# An antibody Fv against an Eggerthellaceae cofactor biosynthesis protein

The binder covers a stretch of β-strands, an adjoining loop and a helix on a dinitrogenase iron-molybdenum cofactor biosynthesis domain-containing protein from Eggerthellaceae. This surface mixes hydrophobic and charged side chains. All structures and binding effects here are computed, and none has been checked by experiment.

Target, possibly a single domain: MVVAVACNGLRIPALFAHATDLTFYRVDRGVIVGSRTIPLGDFPSQQRPDLVWSLGANALACRSIDVGSRAALEEKGVEVFLAQADDPASAVREYLHEAFLASDGLQEEALT

Starting Fv: VH: QVQLKQSDAELVKPGASVKISCKASGYSFIYSRYHWVKQKPEQGLDWIGYIFLALGLTKYNEKFKDKVTLTADKSSSTASMHLNSLTSEDSAVYFCKREGLFGDYWGQGTTLTVSS VL: DILMTQSHKFMSTSVGDRVSITCKASQDIGNFLAWYQQKPGRSPKVLIYSASSRYTGVPDRFTGSGSGTDFTLTISNVQSEDLTDYFCQQYLISPYTFGVGTKLELK

Predicted structure:
């Protein structure tokens, strides 16, 4: 699977719209096995959700995201995850941990 | 399993036009950027531009903007570069490159010779 | 346009040596730099992206370093097949300019 992170270098900006780059992580059996960062300077801001989807991300991790961008991603089947981690790789691991708990059926009903 | 096959070498006269093609095989064609690069003998590499069909984006190096037109055809999985008003300065090897997140793939190159 | 400068067009080395090829950007490009190897008559092959990340299948003897404006490709334990051309390219913003290249030759 592929997880994208909205980035400013090795940090995660407060808003998806403020990202300067996207880092895409290839994940195999719960482990990060590769990554690549795409700078956003050549991509108009309104096309950036489509960029995430078009490059094959299954999920996007970010701090927060505007309603329009979230809707565009979810319409294409990209899961949006609001990460609390401060660096991109940790945000991916946070996402994978939460996805593992959900797929194992652990305690989700306790949260509702 | 991603491969790029470029069209054969061309010998053309000054003032003519030519189309160099780059046929992709493997996975989805429209979700990759296709870059074009010029290399003259014993010289460096010049980035010409890219086309990204999924986003409807085409970017040109201003140096080539009036010389080159980039197109892509989804049905044939072919990216193409059209060069117009050829001169001897256009004689070079032209490469296409498919940009992937976790692998870049280069065509074999197409040699263009512009000779009177 | 961002100018990419490789200060040595030619460098001499011996098999088994360690050599460092430099590349300087005319402005801050962060880590958006790639290194390519090109053998005569062949297409370029990417070695390094993001200044320091090896592509899959690239031997460990190739190491990229630097950020901002100053970048280095280091080849440890040089092999005979490494005696060829190396180019840097910035990809922060178009046009994605290349350095003129450095040819690594047998001393």
């Amino acid at each position: 699977m592929v997880v994208a992170v909205a980035c400013n270098g090795l940090r995660i900006p407060a808003l998806f719209a403020h990202a300067t780059d996207l880092t895409f992580y290839r994940v195999d059996r719960g482990v990060i096995v590769g990554s690549r960062t795409i700078p956003l300077g050549d991509f108009p801001s309104q096309q950036r959700p489509d960029l995430v989807w078009s490059l094959g991300a299954n999920a996007l991790a970010c701090r927060s995201i505007d309603v329009g961008s979230r809707a565009a991603l979810e319409e294409k089947g990209v899961e949006v995850f609001l990460a609390q981690a401060d660096d991109p790789a940790s945000a991916v691991r946070e996402y994978l941990h939460e996805a593992f708990l959900a797929s194992d059926g652990l305690q989700e009903e306790a949260l509702t | 399993q991603v491969q790029l096959k470029q069209s054969d070498a061309e010998l053309v006269k000054p003032g003519a036009s030519v189309k160099i093609s780059c046929k992709a095989s493997g996975y989805s064609f429209i979700y990759s950027r296709y870059h074009w690069v010029k290399q003259k003998p014993e010289q460096g590499l010049d980035w010409i531009g890219y086309i990204f069909l999924a986003l409807g984006l085409t970017k040109y190096n201003e140096k080539f903007k009036d010389k080159v037109t980039l197109t892509a055809d989804k049905s044939s999985s072919t990216a193409s570069m059209h060069l117009n008003s050829l001169t001897s300065e256009d004689s070079a090897v032209y490469f296409c490159k498919r940009e992937g997140l976790f692998g870049d793939y280069w065509g074999q190159g197409t040699t263009l010779t512009v000779s009177s | 346009d961002i100018l990419m400068t490789q200060s040595h067009k030619f460098m001499s080395t011996s098999v088994g040596d360690r050599v460092s090829i430099t590349c300087k950007a005319s402005q801050d490009i962060g880590n958006f730099l790639a290194w390519y190897q090109q053998k005569p008559g062949r297409s370029p092959k990417v070695l390094i992206y993001s200044a320091s990340s090896r592509y899959t299948g690239v031997p460990d003897r190739f190491t990229g370093s630097g950020s901002g404006t100053d970048f280095t490709l280091t080849i440890s334990n040089v092999q005979s097949e490494d005696l060829t051309d190396y180019f840097c390219q910035q990809y922060l913003i178009s046009p994605y300019t290349f350095g003129v290249g450095t040819k690594l030759e047998l001393k």

Binder residues carry HC (heavy chain) or LC (light chain), and unprefixed residues are the target's. Numbering is sequential along each chain, not a standard antibody scheme. Each mutant is made from and compared with the incumbent, the best design so far.

## 1. HC L55I

With HC L55I, the mutant is predicted to match the incumbent. The CDR-H2 leucine lies against F43, D50 and L51 and makes a backbone hydrogen bond to Q47. Isoleucine keeps only D50 and L51, while HC F52 gains S54, perhaps compensating. The starting design stays.

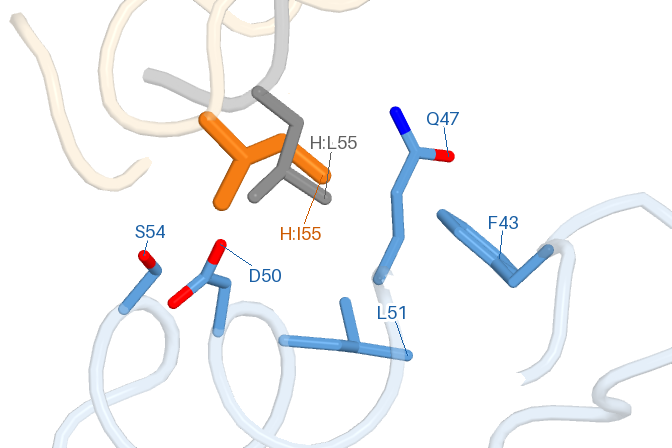
HC L55I near F43, Q47, D50, L51 and S54, with the old side chain gray, the new one orange and target residues blue. These views use one predicted model apiece and draw its polar contacts as dashes; the text goes by what most predictions agree on, which may be fewer bonds.

## 2. LC Y55F

Incorporating LC Y55F is not expected to alter affinity. Removing the hydroxyl costs this CDR-L2 residue its hydrogen bond to R36, which therefore seems dispensable. The edit is not kept.

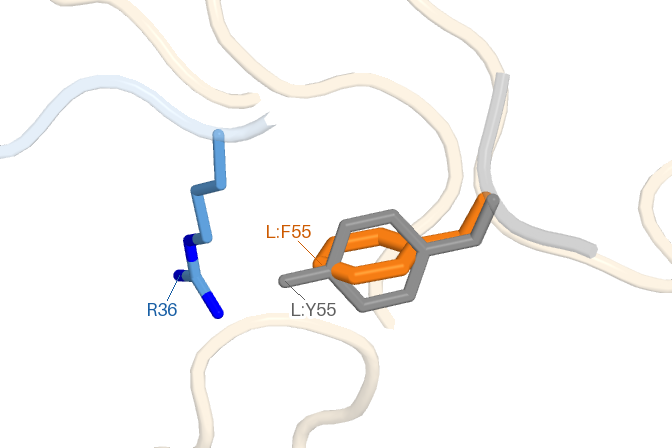
LC Y55F beside R36.

## 3. HC L55P, L101F and F102E

The predicted effect of HC L55P, L101F and F102E is strongly unfavorable, and they are dropped. In CDR-H3, HC L101 originally nestles among F24, I38 and L55. Phenylalanine keeps F24 but otherwise shifts toward V2, R26 and G34 to R36. HC E102 trades aromatic packing for a salt bridge with R26, and HC P55 touches only S54. The new polar contacts apparently cannot replace the hydrophobic fit.

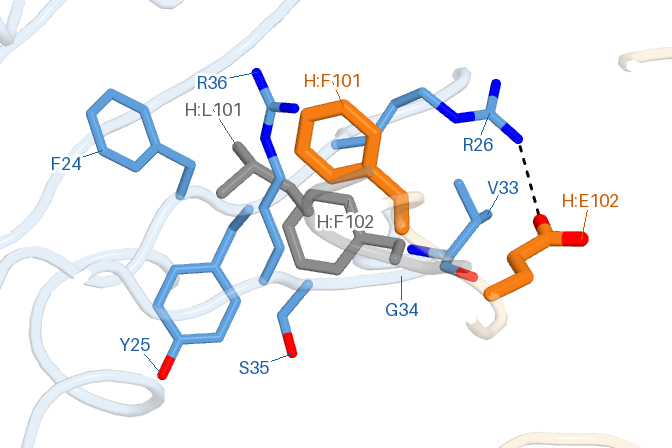
HC L101F and F102E near F24, R26, S35 and R36, with the old binder laid onto the new pose.

## 4. HC G100W

For HC G100W, the computed verdict is an improved binder, and it becomes the incumbent. The glycine's backbone hydrogen bond to R36 passes to HC L101, which also leans against that arginine. R36 loses its links to HC E99 and LC Y55, and HC R33 leaves F43. The tryptophan only grazes R26, so contacts do not readily explain the gain; replacing a flexible glycine may steady CDR-H3.

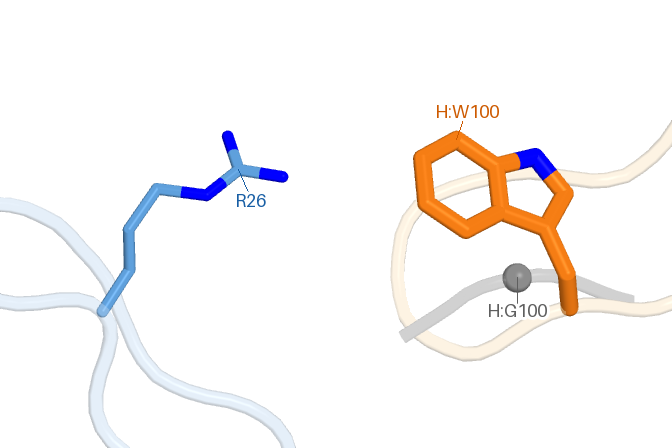
HC G100W beside R26.

## 5. HC L55F and L57P

The modeled effect of HC L55F with L57P on affinity is detrimental, so neither is kept. HC F55 moves from F43, Q47 and L51 toward W53 and S54, retaining D50. HC P57 holds F43 but loses the leucine's reach to P44 and Q47. Proline may also strain CDR-H2, though either edit could be responsible.

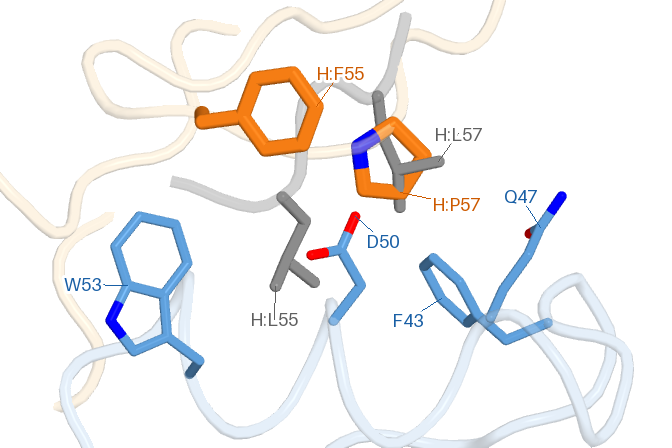
HC L55F and L57P near F43, Q47, D50 and W53, with the old binder laid onto the new pose.

## 6. HC L101R with LC Y55N and L92A

With HC L101R, LC Y55N and LC L92A in place, the incumbent is predicted to remain by far the better binder. Arginine preserves the backbone bond to R36 but gives up the leucine's packing against F24, R36, I38 and L55. Both LC positions have little or no target contact before or after. A charge in place of a well-seated hydrophobic side chain is the likeliest cause.

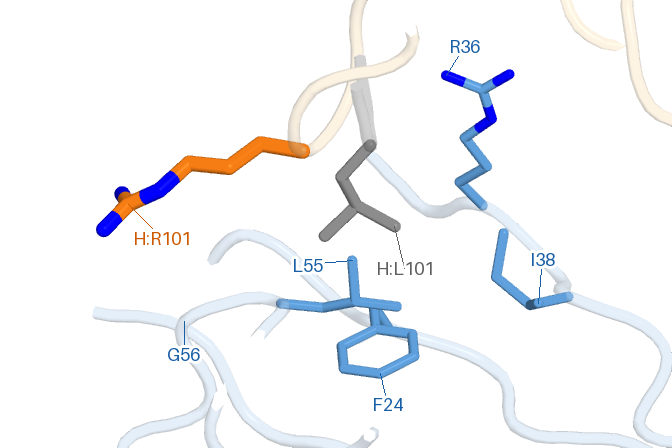
HC L101R near F24, R36, I38 and L55.

## 7. HC L101Y with LC F32W

Incorporating HC L101Y and LC F32W is expected to reduce affinity sharply, and both are discarded. They enlarge the leucine in the F24, I38 and L55 patch and the CDR-L1 ring resting on D21, T37 and P39. Crowding is plausible, but the mutant has no reliable modeled placement from which to read new contacts.

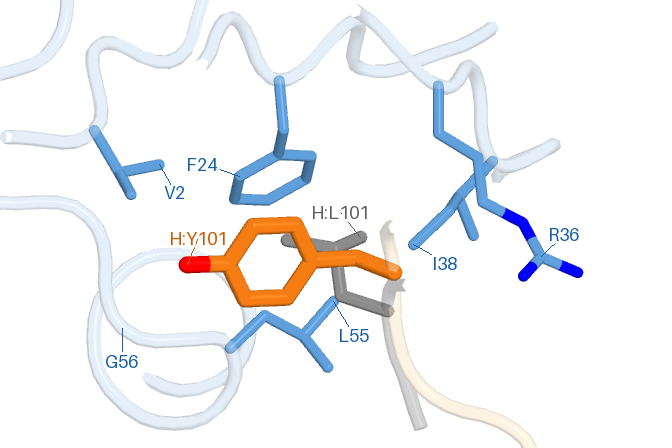
HC L101Y near F24, R36, I38 and L55.

## 8. HC L55Y, L101W and F102R

The computed effect of HC L55Y, L101W and F102R is highly unfavorable, and the incumbent stands. Again the binding position is uncertain. Bulky rings replace the leucines facing L51 and I38, and a positive charge replaces the ring beside R26 and R36. Poor fit and repulsion could both contribute.

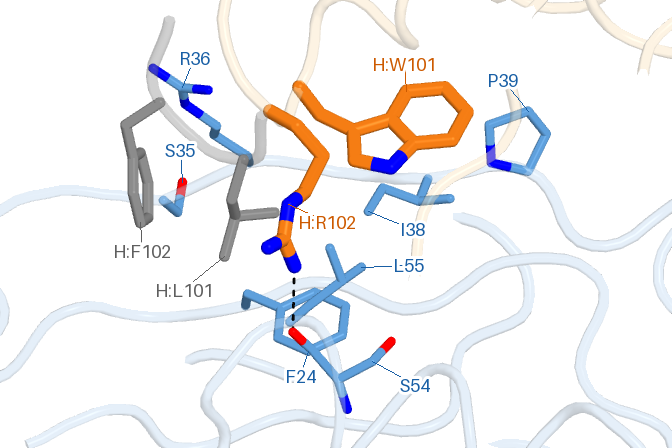
HC L101W and F102R near F24, S35, R36, I38 and L55.

## 9. LC F32E, L92I and S94H

For LC F32E, L92I and S94H, the predicted verdict is a severely impaired binder, which is set aside. No dependable complex emerges, so explanations are tentative. Glutamate removes the ring over T37 and P39 and brings a like charge near D21. Histidine replaces a serine hydrogen-bonded to D42, while LC L92 only brushes P39 to begin with.

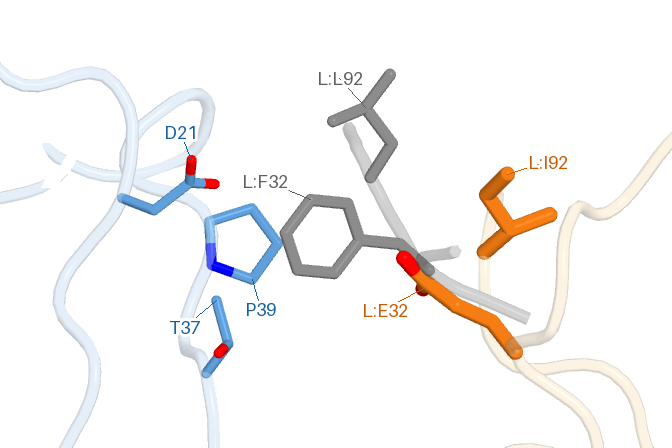
LC F32E and L92I near D21, T37 and P39.

## 10. HC L57D with LC I93R and Y96K

No net effect on affinity is expected from HC L57D, LC I93R and LC Y96K, so the incumbent stays. Aspartate surrenders most of the leucine's contact with F43, P44 and Q47. In CDR-L3, arginine leaves G41 and skims D42, while lysine replaces the tyrosine's hydrogen bond to D42 with a salt bridge. Charge pairing may offset the lost packing.

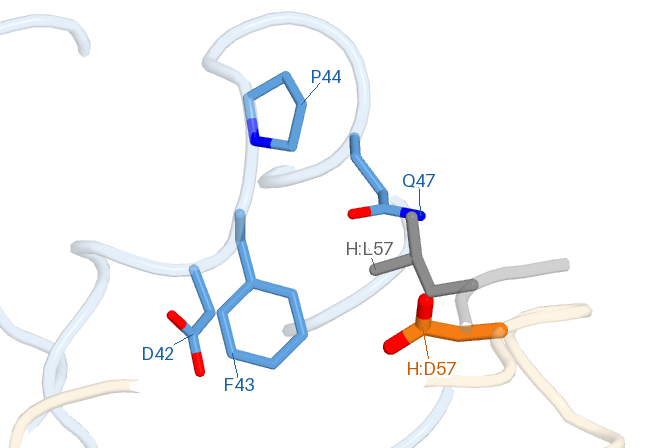
HC L57D near D42, F43, P44 and Q47.

## 11. HC L57W and K59H

If HC L57W and K59H go in, the incumbent is predicted to bind far better, so it is retained. The Fv adopts a different pose, with tryptophan against E75, K76 and G77 instead of F43, P44 and Q47. Histidine finds no lasting partner, whereas lysine lies against D42. Added bulk or lost positive charge may disfavor the original site.

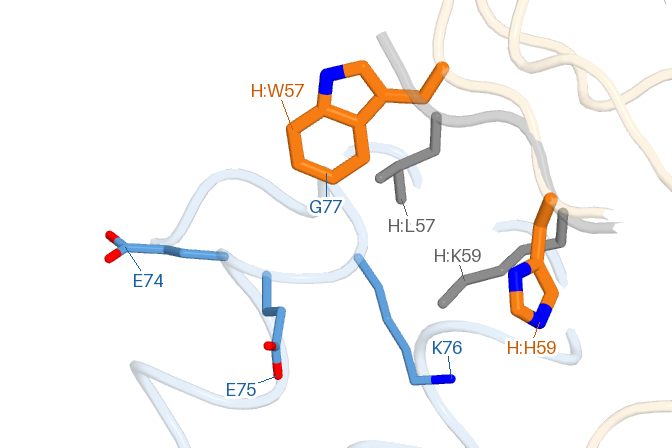
HC L57W and K59H with E74 to G77, the old binder laid onto the new pose.

## 12. HC Y31F and F52L

Incorporating HC Y31F and F52L is predicted to boost affinity, and this mutant becomes the incumbent. Without its hydroxyl, the CDR-H1 ring extends its contact from W53 and S54 to L55 and G56. The smaller HC L52 exchanges F43 and L51 for S54. HC A54 and HC L55 gain W53, the latter leaving F43, Q47 and L51. The pair seems to seat both loops against the end of the helix, with neither edit tested alone.

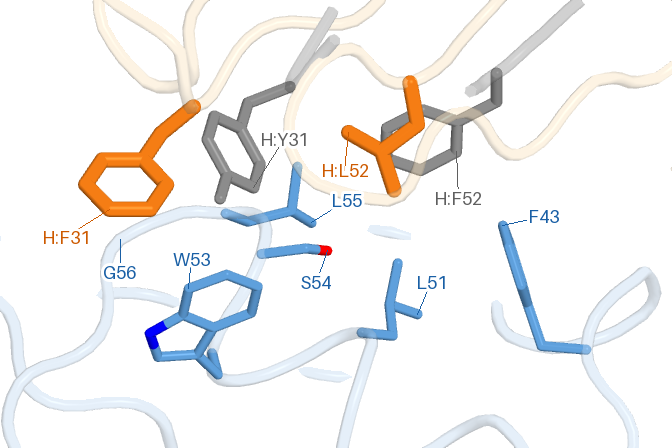
HC Y31F and F52L near F43, L51 and W53 to G56.

## 13. HC L57F with LC N31K

The modeled effect of HC L57F with LC N31K is unfavorable, and both are dropped. Phenylalanine adds Q47 to the leucine's F43 contact, and LC position 31 has no stable target contact with either side chain. The contacts do not explain the decline.

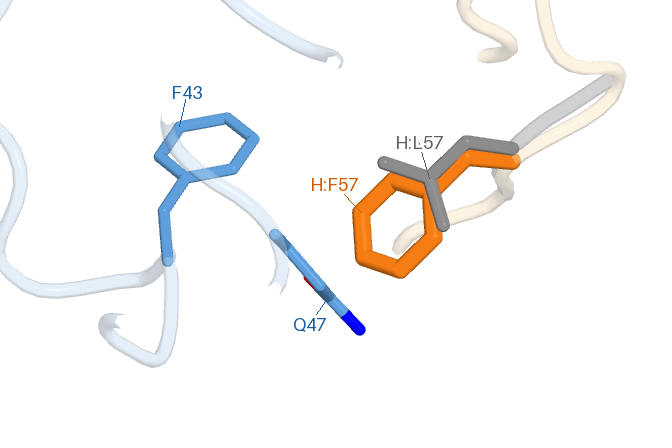
HC L57F beside F43 and Q47.

## 14. HC F102W

For HC F102W, the computed verdict is an equivalent binder, leaving the incumbent in place. The larger ring keeps V2, F24, R26 and S35 and adds Y25. Elsewhere, HC K59 gains a hydrogen bond to the D42 backbone and LC F32 loses D21. This strand surface appears to accept either aromatic.

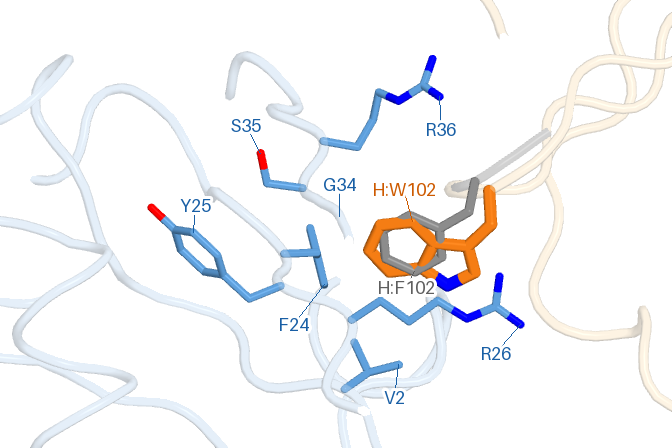
HC F102W near V2, F24, Y25, R26 and S35.

## 15. HC L57F with LC I93Q

The expected effect of HC L57F with LC I93Q on affinity is detrimental, and neither is kept. Phenylalanine again touches F43 and Q47, while glutamine loses the isoleucine's faint contact with G41 and D42. As the edit shared with mutant 13, HC L57F is the natural suspect, although it is never isolated.

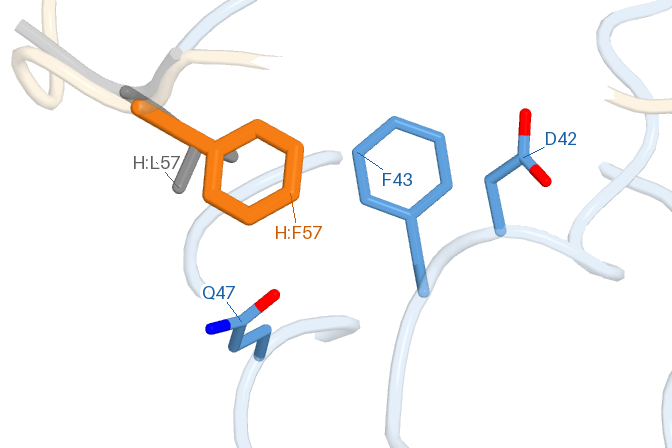
HC L57F near D42, F43 and Q47.

## 16. HC L55I and F102W with LC Y96H

With HC L55I, HC F102W and LC Y96H, the mutant is predicted to outperform the incumbent and replaces it. Isoleucine keeps D50, W53 and S54, tryptophan adds Y25, and histidine preserves the hydrogen bond to D42. HC Y50 now bonds to D42 and touches F43, and HC L52 moves from S54 to F43. Each HC edit is neutral alone in an earlier background, so the gain may come from LC Y96H or from the combination.

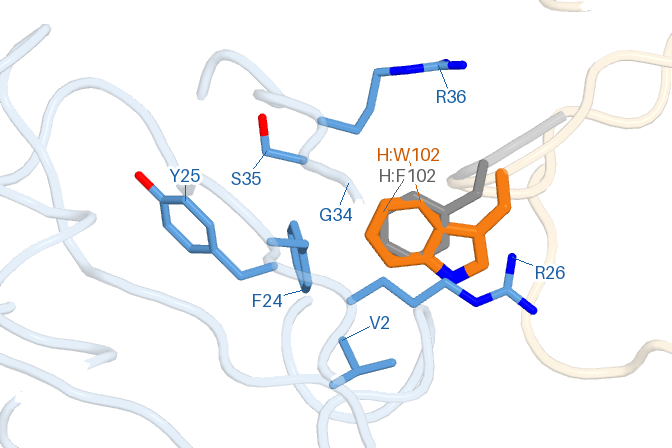
HC F102W near V2, F24, Y25, R26 and S35.

## The resulting design

Mutant 16 is the overall best, carrying HC Y31F, F52L, L55I, G100W and F102W plus LC Y96H. It is predicted to bind far better than the start, with a confidently modeled interface.

Final Fv: VH: QVQLKQSDAELVKPGASVKISCKASGYSFIFSRYHWVKQKPEQGLDWIGYILLAIGLTKYNEKFKDKVTLTADKSSSTASMHLNSLTSEDSAVYFCKREWLWGDYWGQGTTLTVSS VL: DILMTQSHKFMSTSVGDRVSITCKASQDIGNFLAWYQQKPGRSPKVLIYSASSRYTGVPDRFTGSGSGTDFTLTISNVQSEDLTDYFCQQYLISPHTFGVGTKLELK

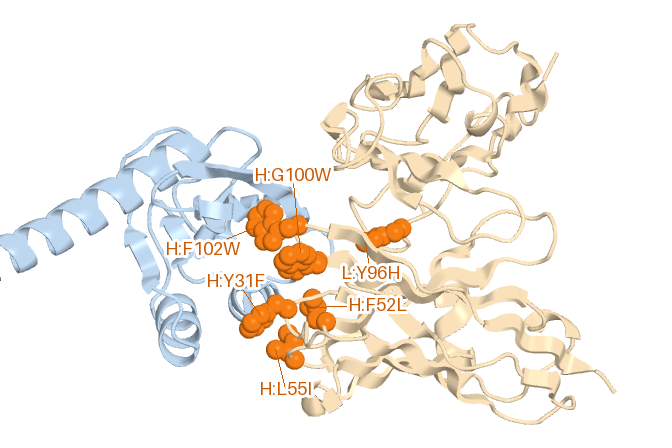
The final complex, with the target pale blue, the binder pale orange and side chains that differ from the start as orange spheres.

## What the predictions favor

On the strands, the predictions favor leucine at HC 101, fitted among F24, I38 and L55 with its backbone bonded to R36. Every mutant placing an aromatic or arginine there fares much worse, though always alongside other edits. Tryptophan is preferred to glycine at HC 100, HC 102 takes phenylalanine or tryptophan, and LC F32 is best left covering T37 and P39.

The helix suits phenylalanine at HC 31 paired with leucine at HC 52, and an aliphatic side chain at HC 55. In the target's loop, D42 draws hydrogen-bond donors or positive charge, supplied by HC Y50, HC K59, LC S94 and LC H96, while HC L57 covers F43.

The results caution against large rings or proline at HC 55 and 57, and against charges at HC 101, HC 102 or LC 32, all on evidence from combined edits. Added contacts alone do not guarantee better predicted binding.